Changing a helical minibinder against RecX, variant by variant

The starting design was a 94-residue minibinder that laid its second and third helices against the regulatory protein RecX from Lampropedia hyalina.

Target: MVNGPSRSGRSPLSLMGMALQYLARREYGREELRRKLLSLPVAGAVDAAGEESDAKEAEVDAVLERLEQRGLLSDARAAASVLRQKSPRWGQARLRQTLLAKGMDREAVQEALTPLQETELERARQVWQGKFGSPVSESDDAETPAERAKRRARQMRFLLSRGFSTDVAHRVVQHPSGDDD

Starting binder: SSEEKEKKIREKGKKLHKELEEIAELVSEFLKNPSSEKKERILRLIEELKDKYIDLLLEAFLAGISKKFLDALYDIVMEATFEMDAYEELVRAR

Co-folded model of the target and the binder:
Amino acid sequence: MVNGPSRSGRSPLSLMGMALQYLARREYGREELRRKLLSLPVAGAVDAAGEESDAKEAEVDAVLERLEQRGLLSDARAAASVLRQKSPRWGQARLRQTLLAKGMDREAVQEALTPLQETELERARQVWQGKFGSPVSESDDAETPAERAKRRARQMRFLLSRGFSTDVAHRVVQHPSGDDD
Amino acid sequence: SSEEKEKKIREKGKKLHKELEEIAELVSEFLKNPSSEKKERILRLIEELKDKYIDLLLEAFLAGISKKFLDALYDIVMEATFEMDAYEELVRAR
């Protein structure tokens, strides 16, 4: 039922219909979509009693179950989508937090992130290059040691804020080209 | 001593946590009665506090304190910055 006929109360805005609209835009985790549907002012799960939070939760859970059974809702696809999109720019800590905030299981999150641990240094170098690797400074002037320390601290702050580990961030700032031996 | 350096870093961390609690209160007040002045103040304080947290982590790393302590501090600092990211989102939405 599409929103627009205006002939009846809540019938045009079903929870299933709203869920399908959200999923048409992007992948969602089950808990993430559950929270979004529960936050709606009411769509087909309302009665006027004000005591229907349990009934709404049951209807939302039934919608989620049907979507999962149809393959339209998948935590694995939502996680893969986030990691594909964000892993070029974020370190492990931030990726982990993002997946957990979507309500994904801690053990599944750790398993999904394990392969990315091996690429964290390379990803940090790419992030560093995109932010600080200007095409040549025309600078012929050498930095003083104090100026270098200040620059490296600023670069460390940036990489740490993106969720890279201290060891990874330090290695990148010290050896941005990757040739540190 | 390494225990003395860890103690100093803990004290600095407690001070930063109090600043974070103060920001949380400012965000709560802002959501009740928004203004552009409060918004700018909160965003500036967040940026400054994020820098202080990261600087504390850098201080601990450069001081060579134990890996166990550094790992714990890293988690605290990352959680604080993620909390402040959430506050920024709330404040900018208004």

On binder helix 2, I54, L57, L58 and F61 covered a patch formed by target M156, R157, L160, T166 and H170, and D55 made a salt bridge with target R157. On helix 3, Y74 hydrogen-bonded to the target backbone at G163 and F164, F82 rested on target A93, R94 and Q97, and D85 paired with target R94. All structures were computed, as was every verdict on binding, and nothing was measured. Changes below are always in the binder, and the baseline means the best design up to that point.

The first variant combined D51Q and A86Q. D51 had grazed target R157, while A86 had no steady partner. The variant showed better predicted binding and became the baseline. The glutamines touched no more than their predecessors, so the contacts did not explain the gain.

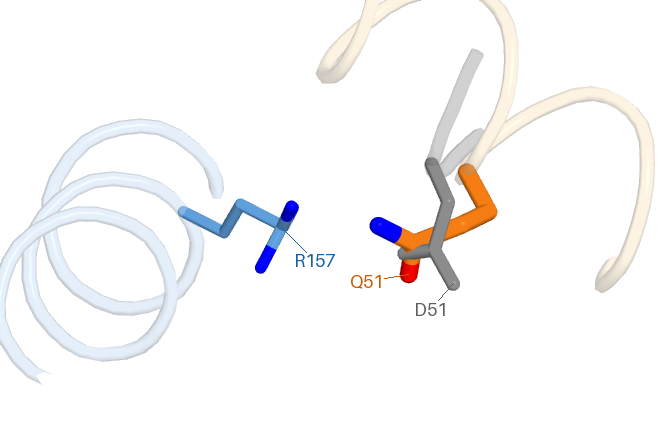
D51Q beside target R157, with the old side chain gray, the new one orange and target residues blue. In every panel, a dashed line is a polar contact in that particular model; the discussion ignores those that don't recur across predictions.

Next came L57H and L70W. L57 had packed against target L160 and T166, and L70 had brushed T166. The modelled complex was likely far looser than the baseline's, with no reliable placement of the binder. A polar histidine on a greasy patch or an oversized tryptophan could have been responsible.

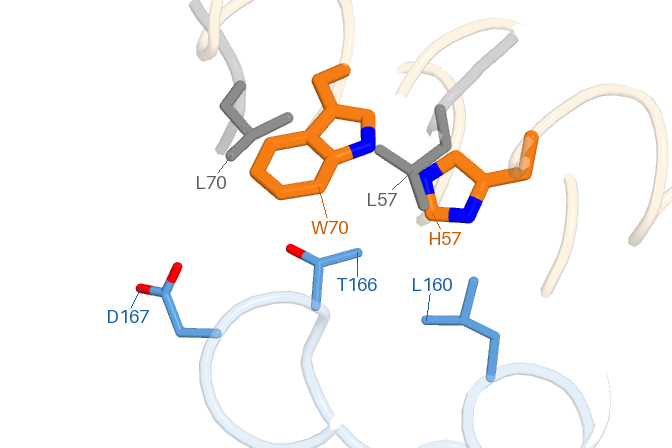
L57H and L70W near target L160, T166 and D167.

L57N, L58W and D85N altered the leucine on target L160 and T166, the leucine on target A153, M156 and R157, and the aspartate paired with target R94. The target was predicted to find this a much looser partner. No convincing arrangement emerged, perhaps because polarity, bulk and a lost charge arrived together.

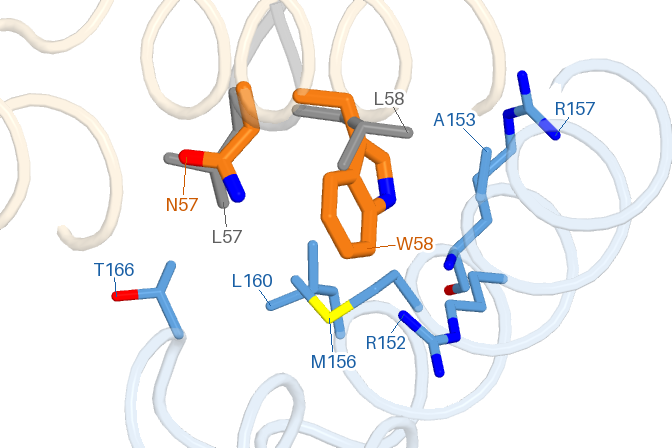
L58W and L57N, overlaid on the baseline pose, near target M156, R157, L160 and T166.

D85Y alone replaced that same salt-bridging aspartate. It seemed to leave computed affinity higher, and it was kept. Y85 hydrogen-bonded to target R94 and packed against Q97, while binder F82 gained contact with target L100. Tyrosine probably suited the site because it kept a polar link to the arginine and added a broad ring for packing.

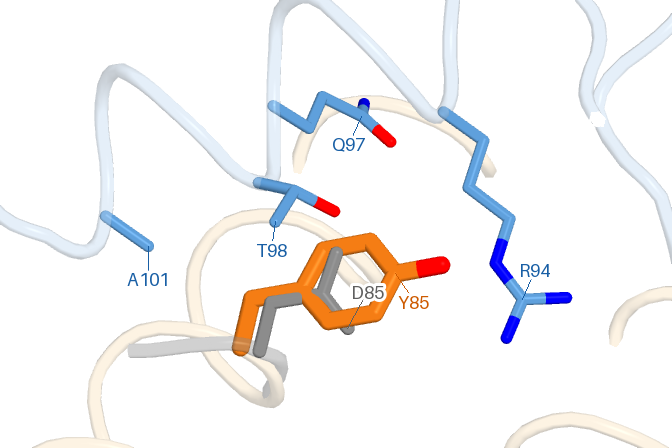
D85Y among target R94, Q97, T98 and A101.

E79K and F82A changed a glutamate with no regular partner and the ring lying on target Q97, L100 and A101. Following these changes, the binder was predicted to bind more weakly. Both new residues touched target Q97, but the binder shifted and Y85 lost its contacts. The missing ring was the likelier cause, though this pair could not prove it.

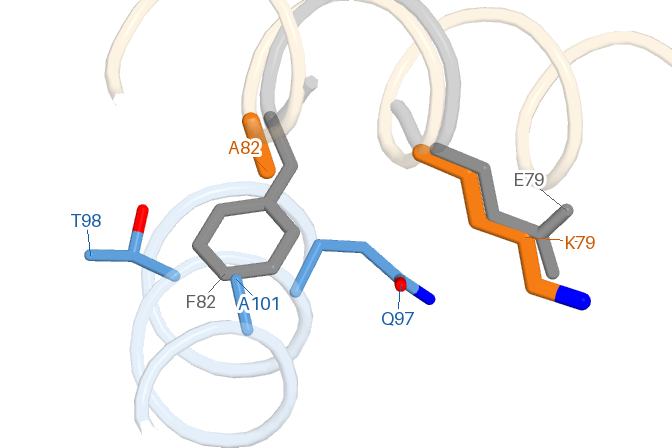
F82A and E79K beside target Q97, T98 and A101.

L57K and F61L replaced residues resting on target T166 and on target M156 and H170, respectively. The variant showed far poorer predicted binding and could not be placed with confidence. A charge near the hydrophobic patch, a smaller side chain at 61, or both may have undermined helix 2.

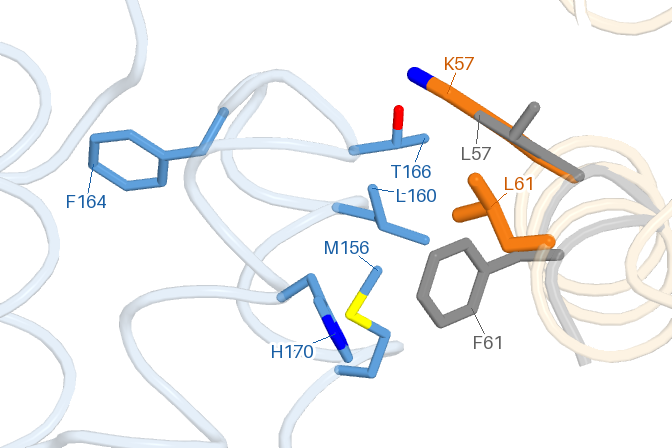
F61L and L57K, overlaid on the baseline pose, near target M156, L160, T166 and H170.

L62N changed a leucine that only skimmed target A153. The complex was expected to be much looser than the baseline's, and the model found no dependable pose. So light a contact hardly explained this. Asparagine is polar and a poor helix former, so it may have unsettled the end of helix 2.

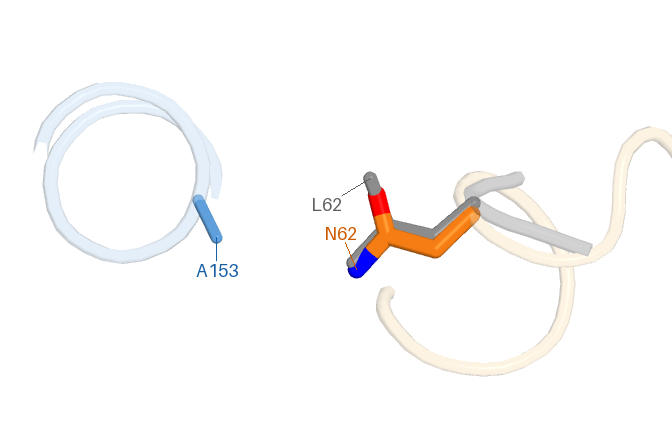
L62N next to target A153.

E29D, E79K and Y85D altered two glutamates with no steady target contact and the tyrosine on target R94 and Q97. By prediction, the target found this a far looser partner. D29 and D85 held nothing consistently, and K79 just grazed target Q97. Losing the tyrosine was the natural suspect, given its earlier benefit.

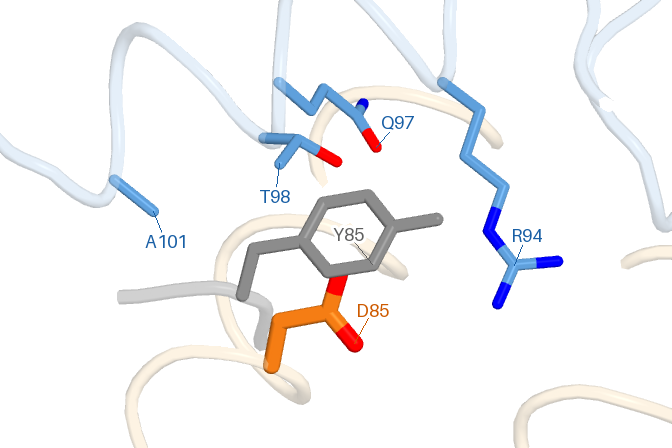
Y85D with target R94, Q97, T98 and A101.

L58I came with A93V. L58 had lain across target A153, M156, R157 and L160, while binder A93 had packed on target R35 and made a backbone hydrogen bond to S39. Computed affinity appeared to end up much lower. I58 lost target A153, and V93 only brushed R35, K36 and S39. Both replacements branch close to the backbone, which may have fitted these helical sites badly.

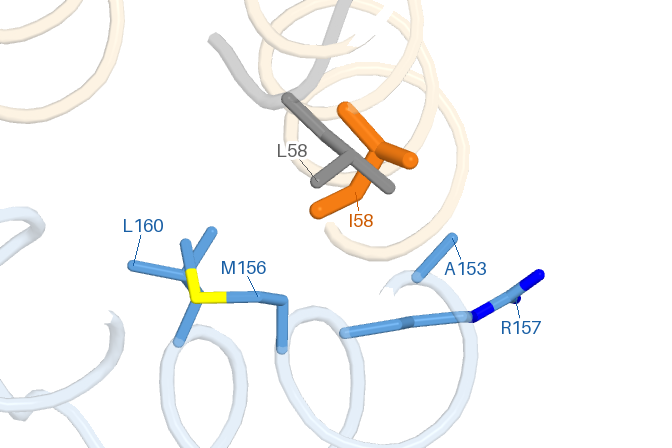
L58I against target A153, M156, R157 and L160.

L58A, Y85D and R94F changed that central leucine, the tyrosine on target R94 and Q97, and the binder's own R94, which touched target S39. Afterwards the binder was modelled as binding far more weakly, without a trustworthy pose. Removing packing surface from both helices was a plausible reason.

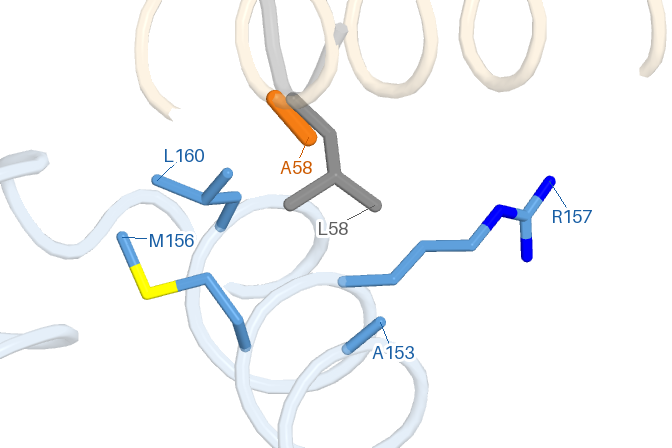
L58A, overlaid on the baseline pose, near target A153, M156, R157 and L160.

D55Y, Y74F and A93N replaced the binder's partners for target R157, S165, and R35 and S39, in that order. The variant showed much poorer computed binding and no credible docking. Losing the D55 salt bridge may have mattered, but the three changes could not be separated.

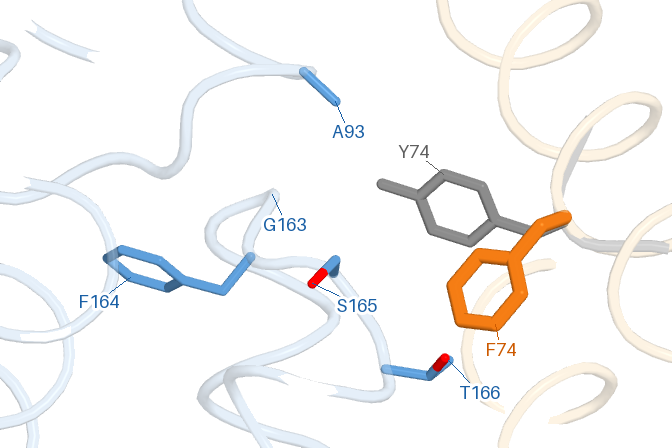
Y74F, overlaid on the baseline pose, near target A93, G163, F164 and S165.

I65L, D75E and E79K all fell at positions without steady target contacts. The predicted complex was likely tighter than the baseline's, and all three were carried forward. The new residues made no lasting contacts either, leaving the gain unexplained. Glutamate favors helices more than aspartate does, so an effect within the binder was conceivable.

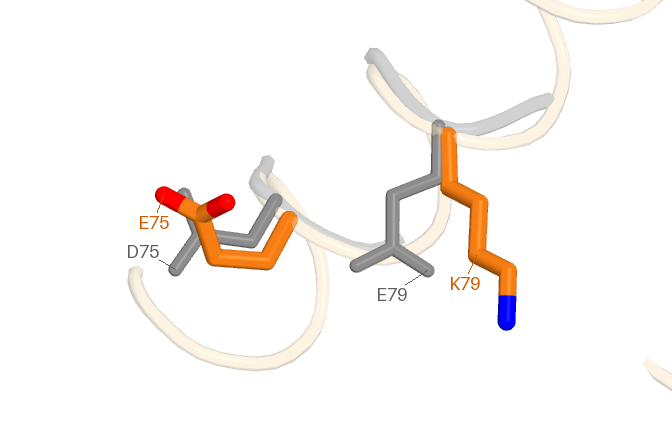
E79K and D75E, with no target residue close enough to be drawn.

F82A alone removed the ring from target Q97, L100 and A101. The target was expected to find this a much looser partner. A82 reached only Q97, the binder shifted, and its M78 and T81 lost their hydrogen bonds to that glutamine. The ring apparently both filled a hydrophobic site and held helix 3 in position.

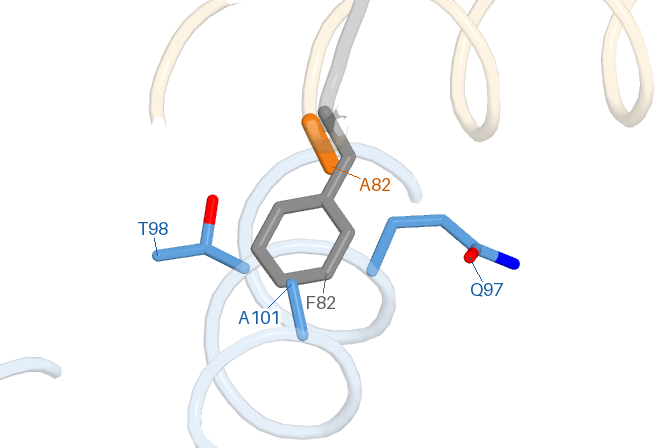
F82A beside target Q97, T98 and A101.

F61Q, Y74A and Y85F changed the ring on target M156, T166 and H170, a tyrosine grazing target A93 and S165, and the tyrosine on target R94 and Q97. Together they seemed to leave predicted affinity far lower. The binder moved elsewhere, with Q61 at target P12 to S14, A74 near M16, and F85 on L23 and L72. That relocation prevented a fair reading of phenylalanine at 85.

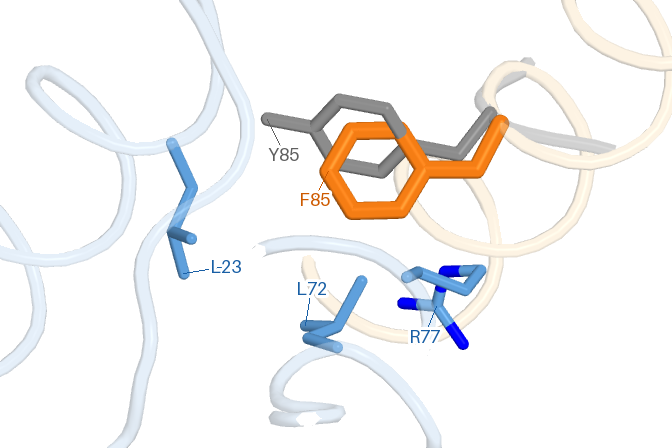
Y85F in the variant's pose, near target L23, L72 and R77.

Y85D by itself put aspartate back in place of the tyrosine on target R94 and Q97. Following this change, predicted binding was much weaker. The salt bridge to target R94 returned, but the binder shifted, M78 and T81 let go of target Q97, and F82 left L100. An exposed charge pair was apparently a poor substitute for the ring's packing.

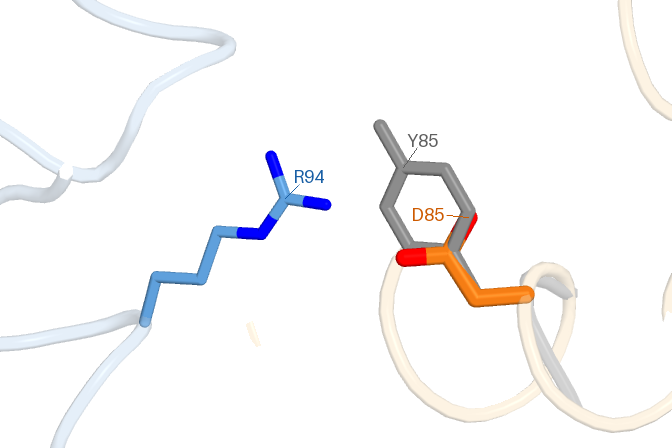
Y85D next to target R94.

L58D, Y74L and F82T replaced the leucine on target M156, R157 and L160, the tyrosine brushing target A93 and S165, and the ring on target Q97, L100 and A101. The variant showed far poorer modelled binding, with no settled pose. Polar residues at both hydrophobic anchors probably cost more than a nearby arginine could repay.

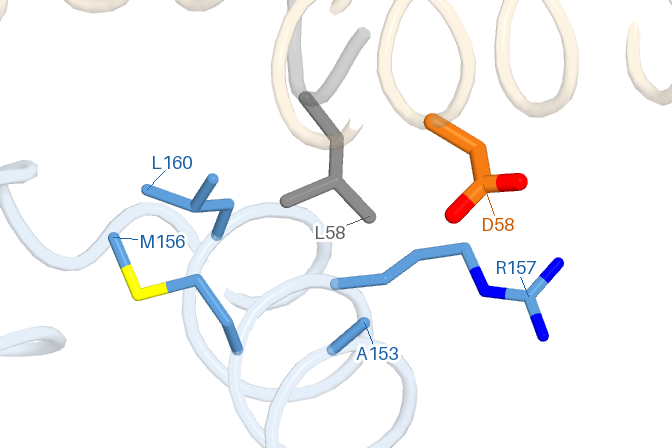
L58D among target A153, M156, R157 and L160.

F61L, Y85E and E89K changed the ring on target M156, T166 and H170, the tyrosine on target R94 and Q97, and a glutamate that paired with target K102 and lay near A101 and E32. The computed complex was likely much looser than the baseline's. The binder shifted, L61 scarcely reached target M156 and H170, and K89 had no steady partner. E85 paired with target R94, but that seemingly could not offset the losses.

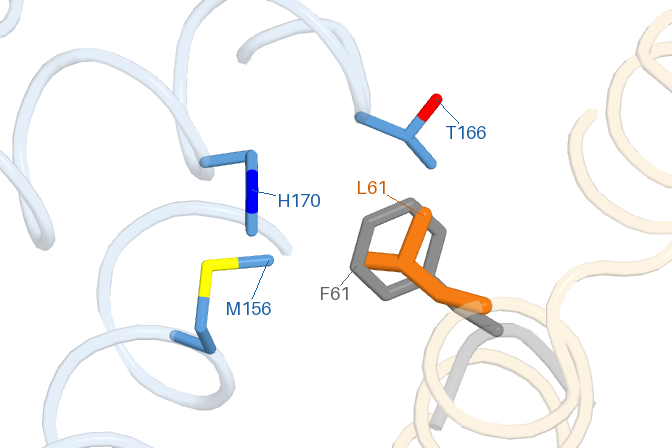
F61L near target M156, T166 and H170.

The best design overall therefore carried D51Q, I65L, D75E, E79K, D85Y and A86Q. It had a confidently modelled interface and was predicted to bind far better than the start.

Final binder: SSEEKEKKIREKGKKLHKELEEIAELVSEFLKNPSSEKKERILRLIEELKQKYIDLLLEAFLAGLSKKFLDALYEIVMKATFEMYQYEELVRAR

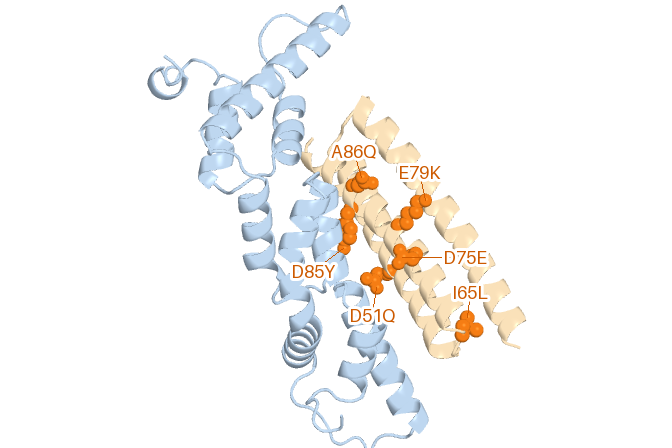
The final complex, with the target pale blue, the binder pale orange and side chains that differ from the start as orange spheres.

The predictions favored a binder that covered two patches on RecX. On helix 3, the clearest evidence supported phenylalanine at 82, against target Q97, L100 and A101, and tyrosine at 85, packing on Q97 while hydrogen-bonding to R94. Binder M78 and T81 added hydrogen bonds to target Q97, E89 paired with target K102, and a small residue at 93 sat against target R35 and S39.

On helix 2, they favored hydrophobic I54, L57, L58 and F61 around target M156, L160, T166 and H170, with acidic D55 facing target R157, although these preferences rested on combined changes or contacts alone. They argued against shrinking F82, putting an acid at 85 just to gain a salt bridge, and making the hydrophobic face of helix 2 polar, even at lightly touching L62.